# Reading a nanobody interface on a PIN-family toxin

An arginine stands beside a cluster of leucine, isoleucine and valine side chains, placing a positive charge at the edge of an oily patch. This site belongs to our target, a putative PIN-family toxin from a toxin-antitoxin system.

Target sequence: MRLVVDTNLIVSGLIWGGTPFQLLTRIECGQDILFVSRDMLLELQNVLNYPKIASVLARRHVSWDDLVRWAIEKSTLIVPKPLPNTVISEDPSDDKFLACAKACCADFLVSGDRHLLKLRVWERIPIVSASDYIKFKI

The binder is a nanobody (VHH) that starts as: QVQLQESGGGLVQAGGSLRLSCAASGTTDNIYFRGWYRQAPGKERELVAGINIFGGLAYADSVKSRFTISRDNAKNTVYLQMNSLKPEDTAVYYCAAFGFSGDRSSYWGQGTQVTVSS

Co-folded model of the target and the binder:
């Protein structure tokens, strides 16, 4: 499947485990194709530098750069066109996932964000939780 | 470079237990993931259990509560304890290790057969 995954799910899968981790292993094995944009990679870098997350990385001698490089190597980079209007008024920064999903003709946008999930489908792209996506594929 | 060696597979009756071992040789400093996958004939390879360098765990829903992944850093070995085995657990089990980045980022064992008879 062609996937766009929100940044917090990627971080959760790389660090904390659970269903987001299971999703990332599908990408690692080539069972799903991850698409990212430059804005998504910049957000990933910013989130990995939050004090709580940075301290977890430091205890294992992992740099945020290692994880951003992982995302670059395991994904296909897309250059999306800006959306003409804000879609997620409650958090306009989430529009970057919609723009990427449209540009790559994603099969799914996988997110834990309430504002994205409440759309259910946007421009024919389903928006699903990680757990619902994994149940669909298994 | 990392090399993985599985052991502990075999034939067992339903309800029984097996413990798989995956010893790694070479440098694992770049490895963020260690785990077990399985593949039954005609099916995709699926995650069974995984552990990351931060201690994060993942289990397939079908094995949750029955299987336990653990690691022994001194022996550079990851274990899969498989309890209450079912015929549906019959598959080739592969040990896997994934690195962050570089020339080689994924390593796989040759696989060990687990067969659960009724």
């Amino acid at each position: 499947m062609r996937l766009v995954v929100d940044t917090n799910l990627i971080v959760s899968g790389l660090i904390w485990g659970g269903t987001p981790f299971q999703l990332l292993t599908r990408i690692e094995c080539g069972q799903d194709i991850l698409f990212v944009s430059r804005d998504m990679l910049l957000e990933l870098q910013n989130v990995l530098n939050y004090p709580k997350i940075a301290s977890v990385l430091a205890r294992r001698h992992v740099s945020w750069d290692d994880l951003v490089r992982w995302a670059i190597e395991k994904s296909t980079l897309i250059v999306p066109k800006p959306l003409p209007n804000t879609v997620i008024s409650e958090d306009p920064s989430d529009d970057k996932f919609l723009a990427c999903a449209k540009a790559c003709c994603a099969d799914f946008l996988v997110s834990g964000d309430r504002h994205l999930l409440k759309l259910r489908v946007w421009e024919r792209i389903p928006i699903v939780s990680a757990s619902d996506y994994i149940k669909f594929k298994i | 470079q990392v090399q993985l060696q599985e052991s502990g597979g075999g034939l067992v009756q339903a309800g029984g237990s097996l413990r798989l071992s995956c010893a790694a040789s070479g440098t694992t400093d770049n490895i963020y993931f260690r785990g077990w996958y399985r593949q039954a004939p005609g099916k995709e390879r699926e995650l069974v259990a995984g552990i990351n360098i931060f201690g994060g765990l993942a289990y397939a829903d079908s094995v949750k509560s029955r299987f336990t992944i653990s690691r022994d850093n001194a022996k550079n070995t990851v274990y899969l304890q498989m309890n209450s085995l079912k015929p549906e657990d019959t598959a080739v089990y592969y040990c896997a290790a994934f690195g962050f980045s570089g020339d080689r980022s994924s390593y796989w064992g040759q696989g060990t057969q687990v067969t659960v008879s009724s």

All structures and binding outcomes here are computed predictions, not laboratory measurements. Numbering runs sequentially along each chain rather than by an antibody scheme.

In the starting model, the binder's CDR2 loop meets the oily patch and its arginine, target R60. CDR1 and framework residues lie against the helix bearing target F21, T25 and E28, while CDR3 reaches target D66 and L67. Each candidate mutates the current lead, the best binder design so far.

## Candidate 1: F33L/F54M

Tighter or looser binding after F33L/F54M?

Prediction: Looser. The starting design remains the lead.

In CDR1, L33 keeps contact with target F21 but loses T25. In CDR2, M54 loses target L14 while gaining a backbone hydrogen bond to R60, and binder N52 loses its bond to the target I15 backbone. The rings may fill these surfaces better, though neither mutation is tested alone.

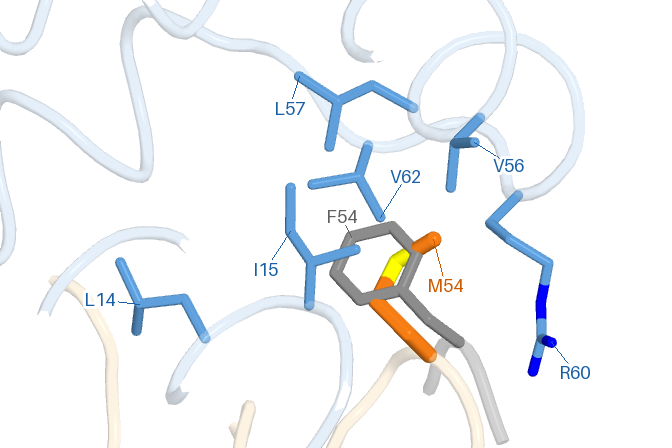
F54M beside target L14, I15, V56, L57, R60 and V62, with the old side chain gray, the new one orange and target residues blue. The close-ups each come from a single predicted structure, whose polar contacts are dashed; the text follows the consensus of the predictions, so the two can differ.

## Candidate 2: Y32H/G55D

True or false: Y32H/G55D and the current lead bind about equally?

Prediction: False; the variant binds better. Both mutations carry forward.

In CDR1, H32 keeps tyrosine's hydrogen bond to target E28 but gives up W70. In CDR2, glycine had no stable contact, whereas D55 forms a salt bridge with target R60. Binder Y59 adds a backbone bond to target Q22. The charge pairing is a plausible cause, but it is not isolated.

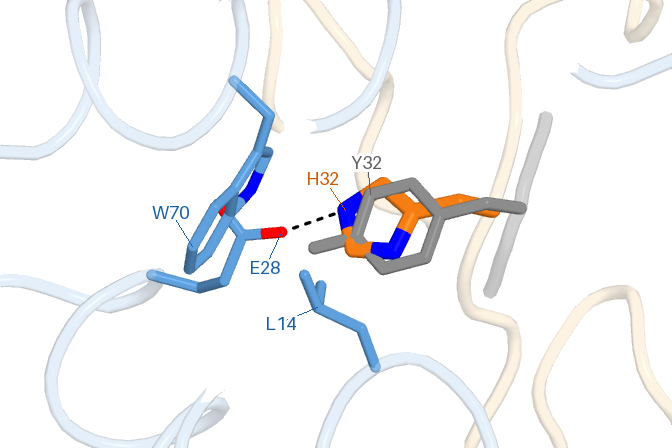
Y32H with target L14, E28 and W70.

## Candidate 3: F100L

Would you expect F100L to loosen the binder's hold?

Prediction: No, the hold is about the same. The lead keeps F100.

This CDR3 ring rests against target L67, while leucine only grazes D66, L67, W70 and E73. Close packing here seems dispensable in this lead.

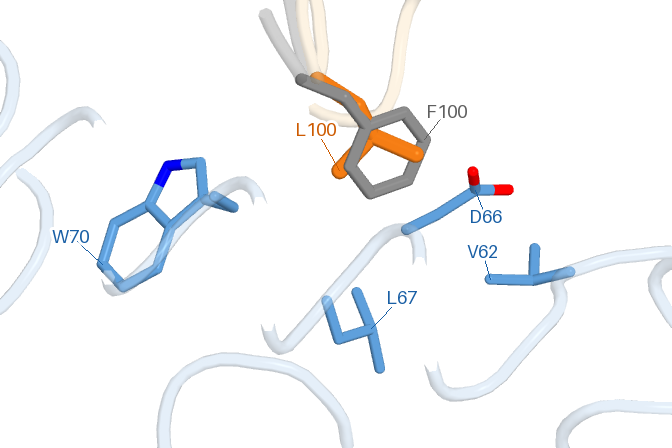
F100L with target V62, D66, L67 and W70.

## Candidate 4: G56V/G102S

Is G56V/G102S a gain-of-affinity change?

Prediction: No, it greatly reduces affinity and is dropped.

G56 in CDR2 lightly brushes target I15, W16, G17 and F21, and the G102 backbone in CDR3 hydrogen-bonds to target E73. The variant cannot be placed reliably, so its contacts are unknown. Either glycine might provide necessary room or backbone flexibility.

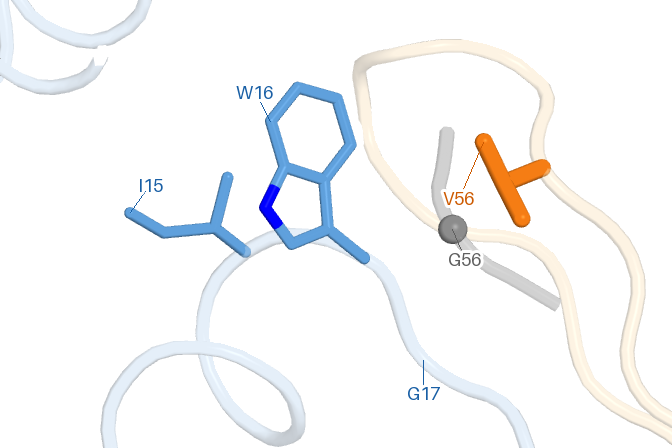
G56V with target I15, W16 and G17.

## Candidate 5: F98Y

Should F98Y go into the affinity-maturation round?

Prediction: Optional; binding seems unaffected. The lead is unchanged.

F98 in CDR3 lies against target E28 and C29. Tyrosine retains only E28, and binder W108 also loses target C29. The added hydroxyl finds no steady hydrogen-bond partner on the target.

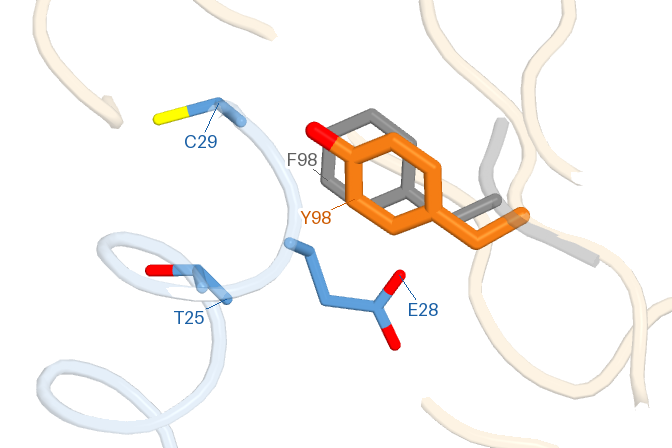
F98Y with target T25, E28 and C29.

## Candidate 6: F98T

Tighter or looser binding after F98T?

Prediction: Neither, really. It is not adopted.

Threonine likewise keeps target E28 and loses C29. Binder R104 gains a salt bridge to target E73, while binder G102 and S105 lose hydrogen bonds to target E73 and K74. These shifts may cancel, and a large ring appears unnecessary here.

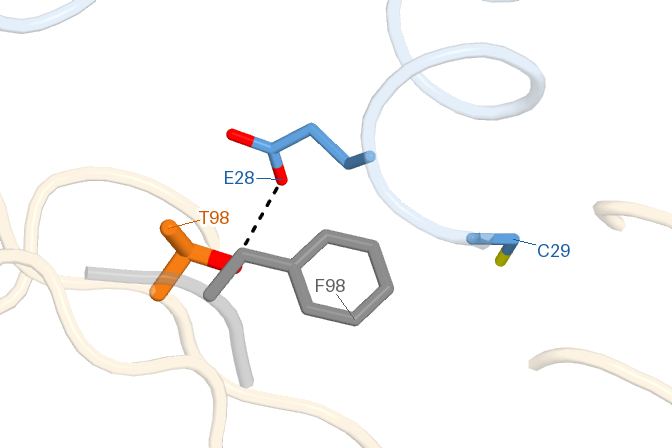
F98T with target E28 and C29.

## Candidate 7: F98H

True or false: F98H and the current lead bind about equally?

Prediction: False; F98H binds better and becomes the lead.

Histidine also gives up target C29, but it both touches and hydrogen-bonds to E28. Binder S106 gains a bond to that glutamate, and binder F33 now leans on it. A polar ring probably suits the carboxylate better than phenylalanine, which cannot donate a hydrogen bond.

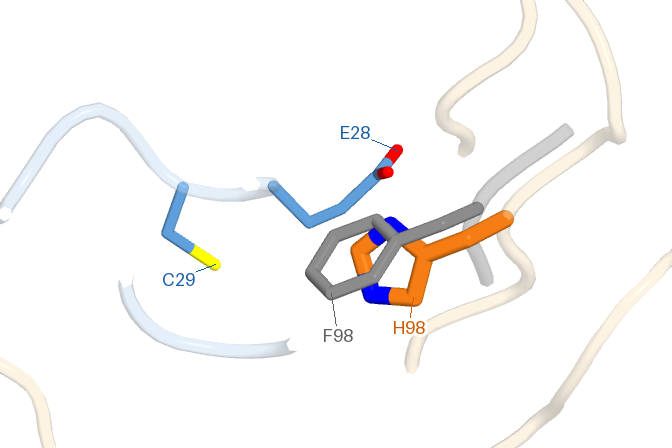
F98H with target E28 and C29.

## Candidate 8: H32I/F54W/A58T

Would you expect H32I/F54W/A58T to loosen the hold?

Prediction: Yes, it loosens greatly. None is kept.

Binder I32 settles against target W70, which histidine only skimmed in this lead. W54 retains the oily patch and bonds to the target V56 backbone. In CDR2, T58 keeps target F21 and adds a bond to the G18 backbone. However, the salt bridge from binder E44 to target R26 disappears. With so many local gains, the contacts do not readily explain the result.

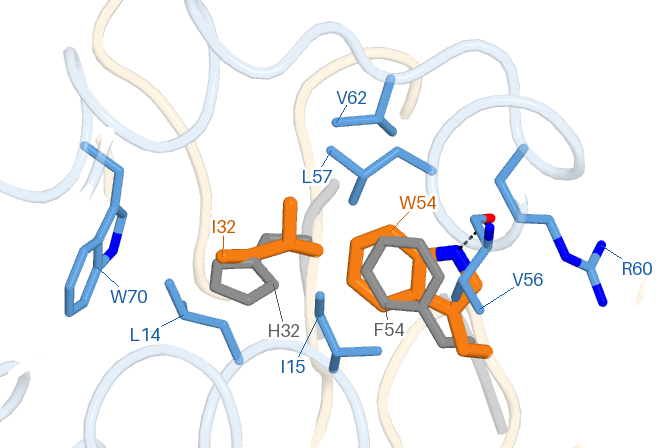
F54W and H32I with target L14, I15, V56, L57, R60, V62 and W70.

## Candidate 9: F33N/L57F/Y59G

Is F33N/L57F/Y59G a gain-of-affinity change?

Prediction: Yes, affinity improves. All three mutations carry forward.

Binder N33 keeps target F21, loses T25 and hydrogen-bonds to E28, while binder H98 and S106 lose their bonds to that glutamate. In CDR2, F57 preserves leucine's backbone bond with target G18, and G59 loses tyrosine's backbone bond to target Q22. An amide may suit the acidic neighbor, but the credit cannot be divided.

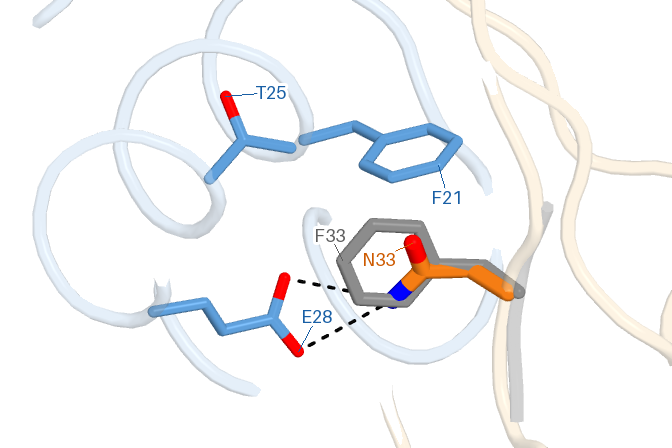
F33N with target F21, T25 and E28.

## Candidate 10: H98N/S101Y/S105Y

Should H98N/S101Y/S105Y go into affinity maturation?

Prediction: No; it seems to undermine binding, so the lead stands.

All three sit in CDR3. N98 stays against target E28 and adds a hydrogen bond. Y101 touches target R69 without serine's bond to it, and Y105 loses the bond to target K74. Small hydroxyl side chains may fit these basic residues better than bulky rings.

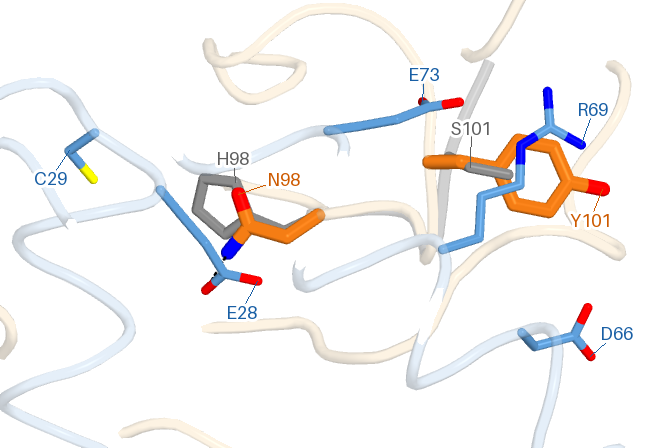
S101Y and H98N with target E28, C29, D66, R69 and E73.

## Candidate 11: F54P/S101K

Tighter or looser binding after F54P/S101K?

Prediction: Far looser. The pair is discarded.

No dependable bound arrangement emerges. Proline removes the ring covering the oily patch and constrains the CDR2 backbone. Lysine puts a positive charge where serine bonded to target R69, itself positive. Either could be responsible.

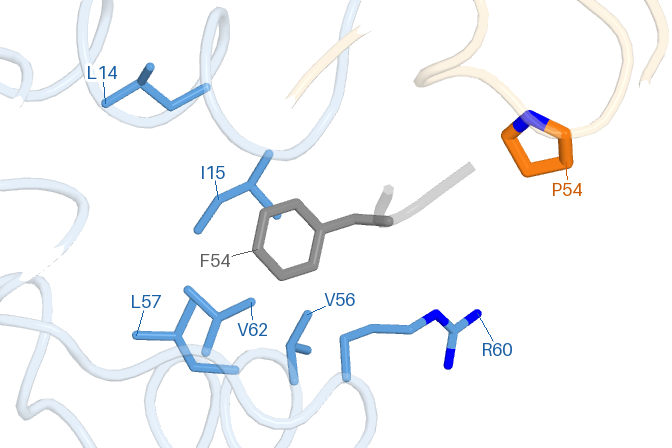
F54P, laid onto the earlier design's pose, with target L14, I15, V56, L57, R60 and V62.

## Candidate 12: G56L

True or false: G56L and the current lead bind about equally?

Prediction: False; the variant binds far worse. Glycine stays.

Leucine replaces the glycine lying beside target I15, W16, G17 and F21, and the binder's placement becomes uncertain. This lone mutation implicates position 56 directly: it probably lacks room for a side chain or needs a backbone shape that favors glycine.

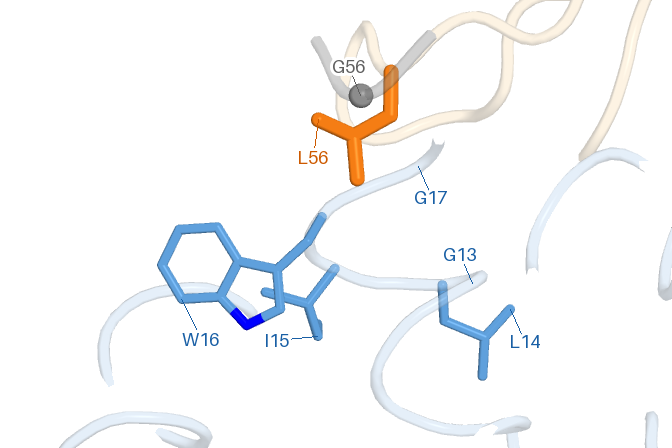
G56L with target G13, L14, I15, W16 and G17.

## Candidate 13: G99R/F100L/S101V

Would you expect G99R/F100L/S101V to loosen the hold?

Prediction: Yes, it loosens. The lead is retained.

In CDR3, R99 only skims target W70, as glycine did, and L100 trades target V62 for W70. V101 touches target R69 but lacks the hydroxyl to bond with it. Since F100L alone was neutral in an earlier lead, the other mutations are likelier causes.

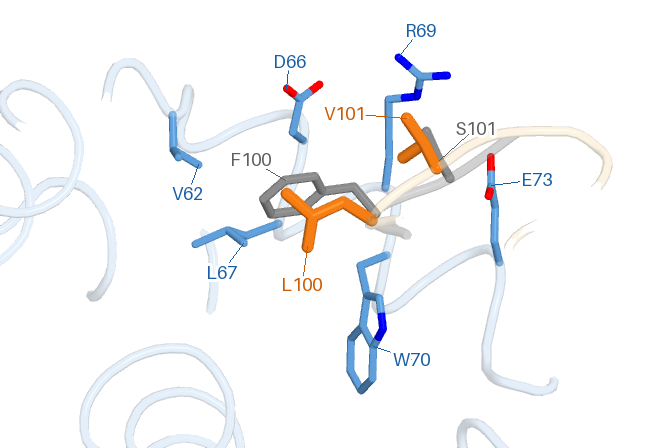
F100L and S101V with target V62, D66, L67, R69, W70 and E73.

## Candidate 14: G56Y/S101A

Is G56Y/S101A a gain-of-affinity change?

Prediction: No, affinity falls sharply. Neither mutation is kept.

Y56 presses against target W16, but binder F54 loses target L14 and binder I53 loses its backbone bond to target R60. A101 exchanges target R69 and E73 for D66. As with G56L, added bulk may disturb CDR2, though alanine could contribute.

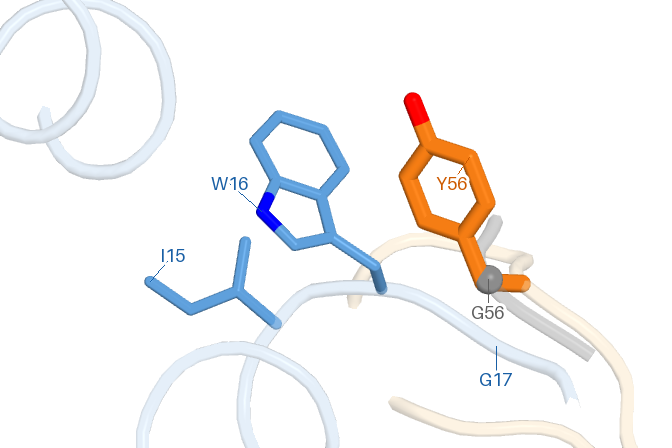
G56Y with target I15, W16 and G17.

## Candidate 15: F54L/F100V

Should F54L/F100V go into affinity maturation?

Prediction: No; it seems to undermine binding severely and is left out.

L54 loses target L14 and V56, and V100 makes only glancing contacts where phenylalanine met target V62, D66 and L67. Binder H32 and N52 also lose bonds to the target L14 and I15 backbone. The smaller side chains may underfill both surfaces.

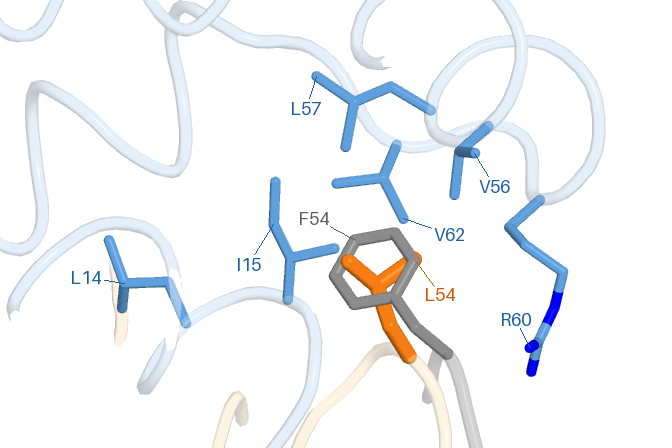
F54L with target L14, I15, V56, L57, R60 and V62.

## Candidate 16: N33F/F100L/D103E

Tighter or looser binding after N33F/F100L/D103E?

Prediction: Much looser. The lead stays as it is.

F33 regains target T25 but cannot hydrogen-bond to E28, and binder H32 shifts from target L14 to W70. L100 swaps target V62 and D66 for W70. In CDR3, E103 brushes target E73, whereas aspartate had no lasting contact. The result is consistent with a useful N33, without isolating it.

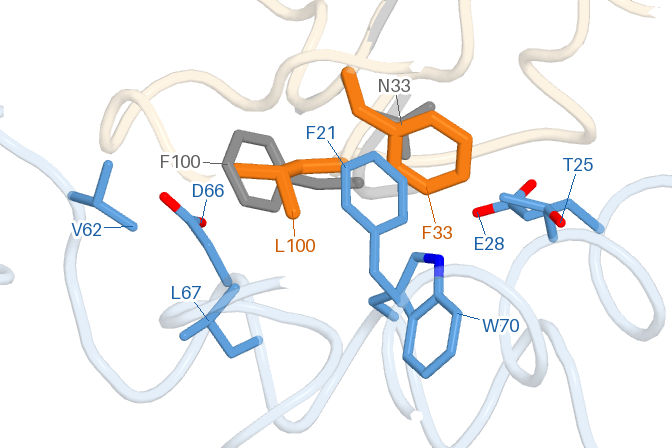
F100L and N33F with target F21, T25, E28, V62, D66, L67 and W70.

## Candidate 17: G50F

True or false: G50F and the current lead bind about equally?

Prediction: False; G50F binds far worse and is rejected.

G50 in CDR2 hardly reaches target F21, while phenylalanine lies against both F21 and T25. Binder A58 shifts from target G18 to Q22. The contacts alone do not explain so large a change; perhaps the ring crowds the interface.

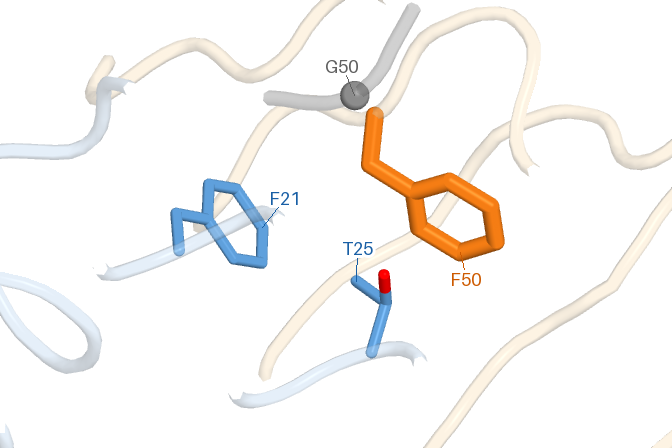
G50F with target F21 and T25.

## Candidate 18: I53F/G56D

Would you expect I53F/G56D to loosen the hold?

Prediction: Yes, drastically. Neither mutation is adopted.

In the lead, I53 in CDR2 touches target V62 and bonds through its backbone to R60, while G56 sits lightly beside target W16. The variant has no trustworthy placement. This fits the other replacements of G56, although F53 may contribute.

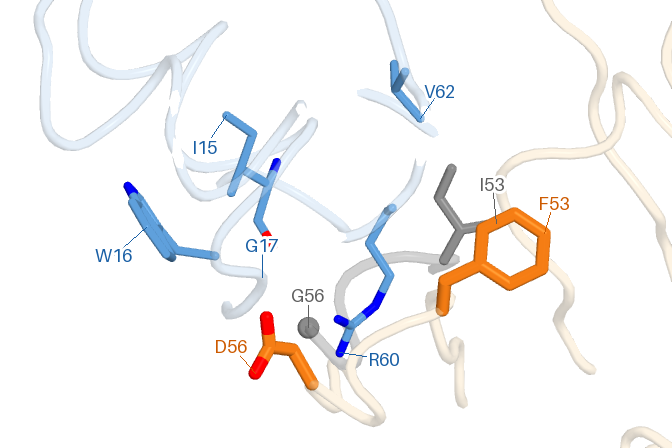
I53F and G56D, laid onto the earlier design's pose, with target I15, W16, G17, R60 and V62.

## The final design

Candidate 9 is the best overall. It carries Y32H/F33N/G55D/L57F/Y59G/F98H, has a confidently modelled interface and is predicted to bind far better than the start.

Final sequence: QVQLQESGGGLVQAGGSLRLSCAASGTTDNIHNRGWYRQAPGKERELVAGINIFDGFAGADSVKSRFTISRDNAKNTVYLQMNSLKPEDTAVYYCAAHGFSGDRSSYWGQGTQVTVSS

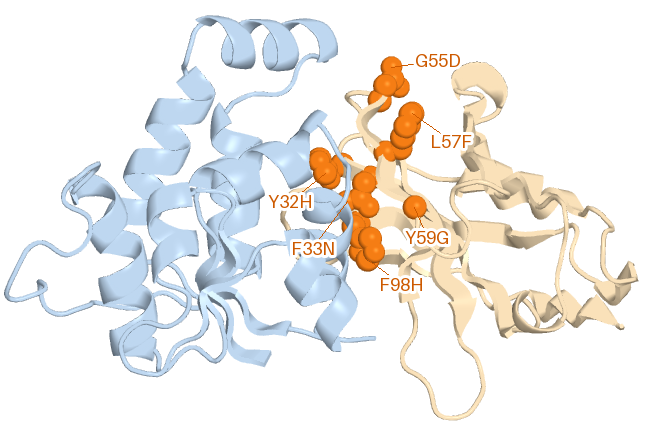
The whole final complex, with the target pale blue, the binder pale orange and side chains that differ from the start as orange spheres.

## What this target wants

The predictions favor a close-fitting CDR2, with binder F54 covering the oily patch and acidic D55 paired with target R60. Binder N52, I53 and F57 add hydrogen bonds involving backbone atoms. Every candidate replacing F54 fares worse, although each carries other mutations too.

Near target E28, the predictions favor polar side chains such as binder N33 and H98, with H32 bonding to the target L14 backbone. In CDR3, they lean toward small hydroxyl residues at 101 and 105, facing target R69 and K74. Hydrophobic position 100 tolerates leucine in the one lead where it is tested alone. Framework Y37, E44, R45, L47 and W108 also meet the target but are untested.

Above all, the predictions argue against filling the space at binder G56 or placing a large ring at G50. A glycine with little contact can be just what lets the surrounding interface fit.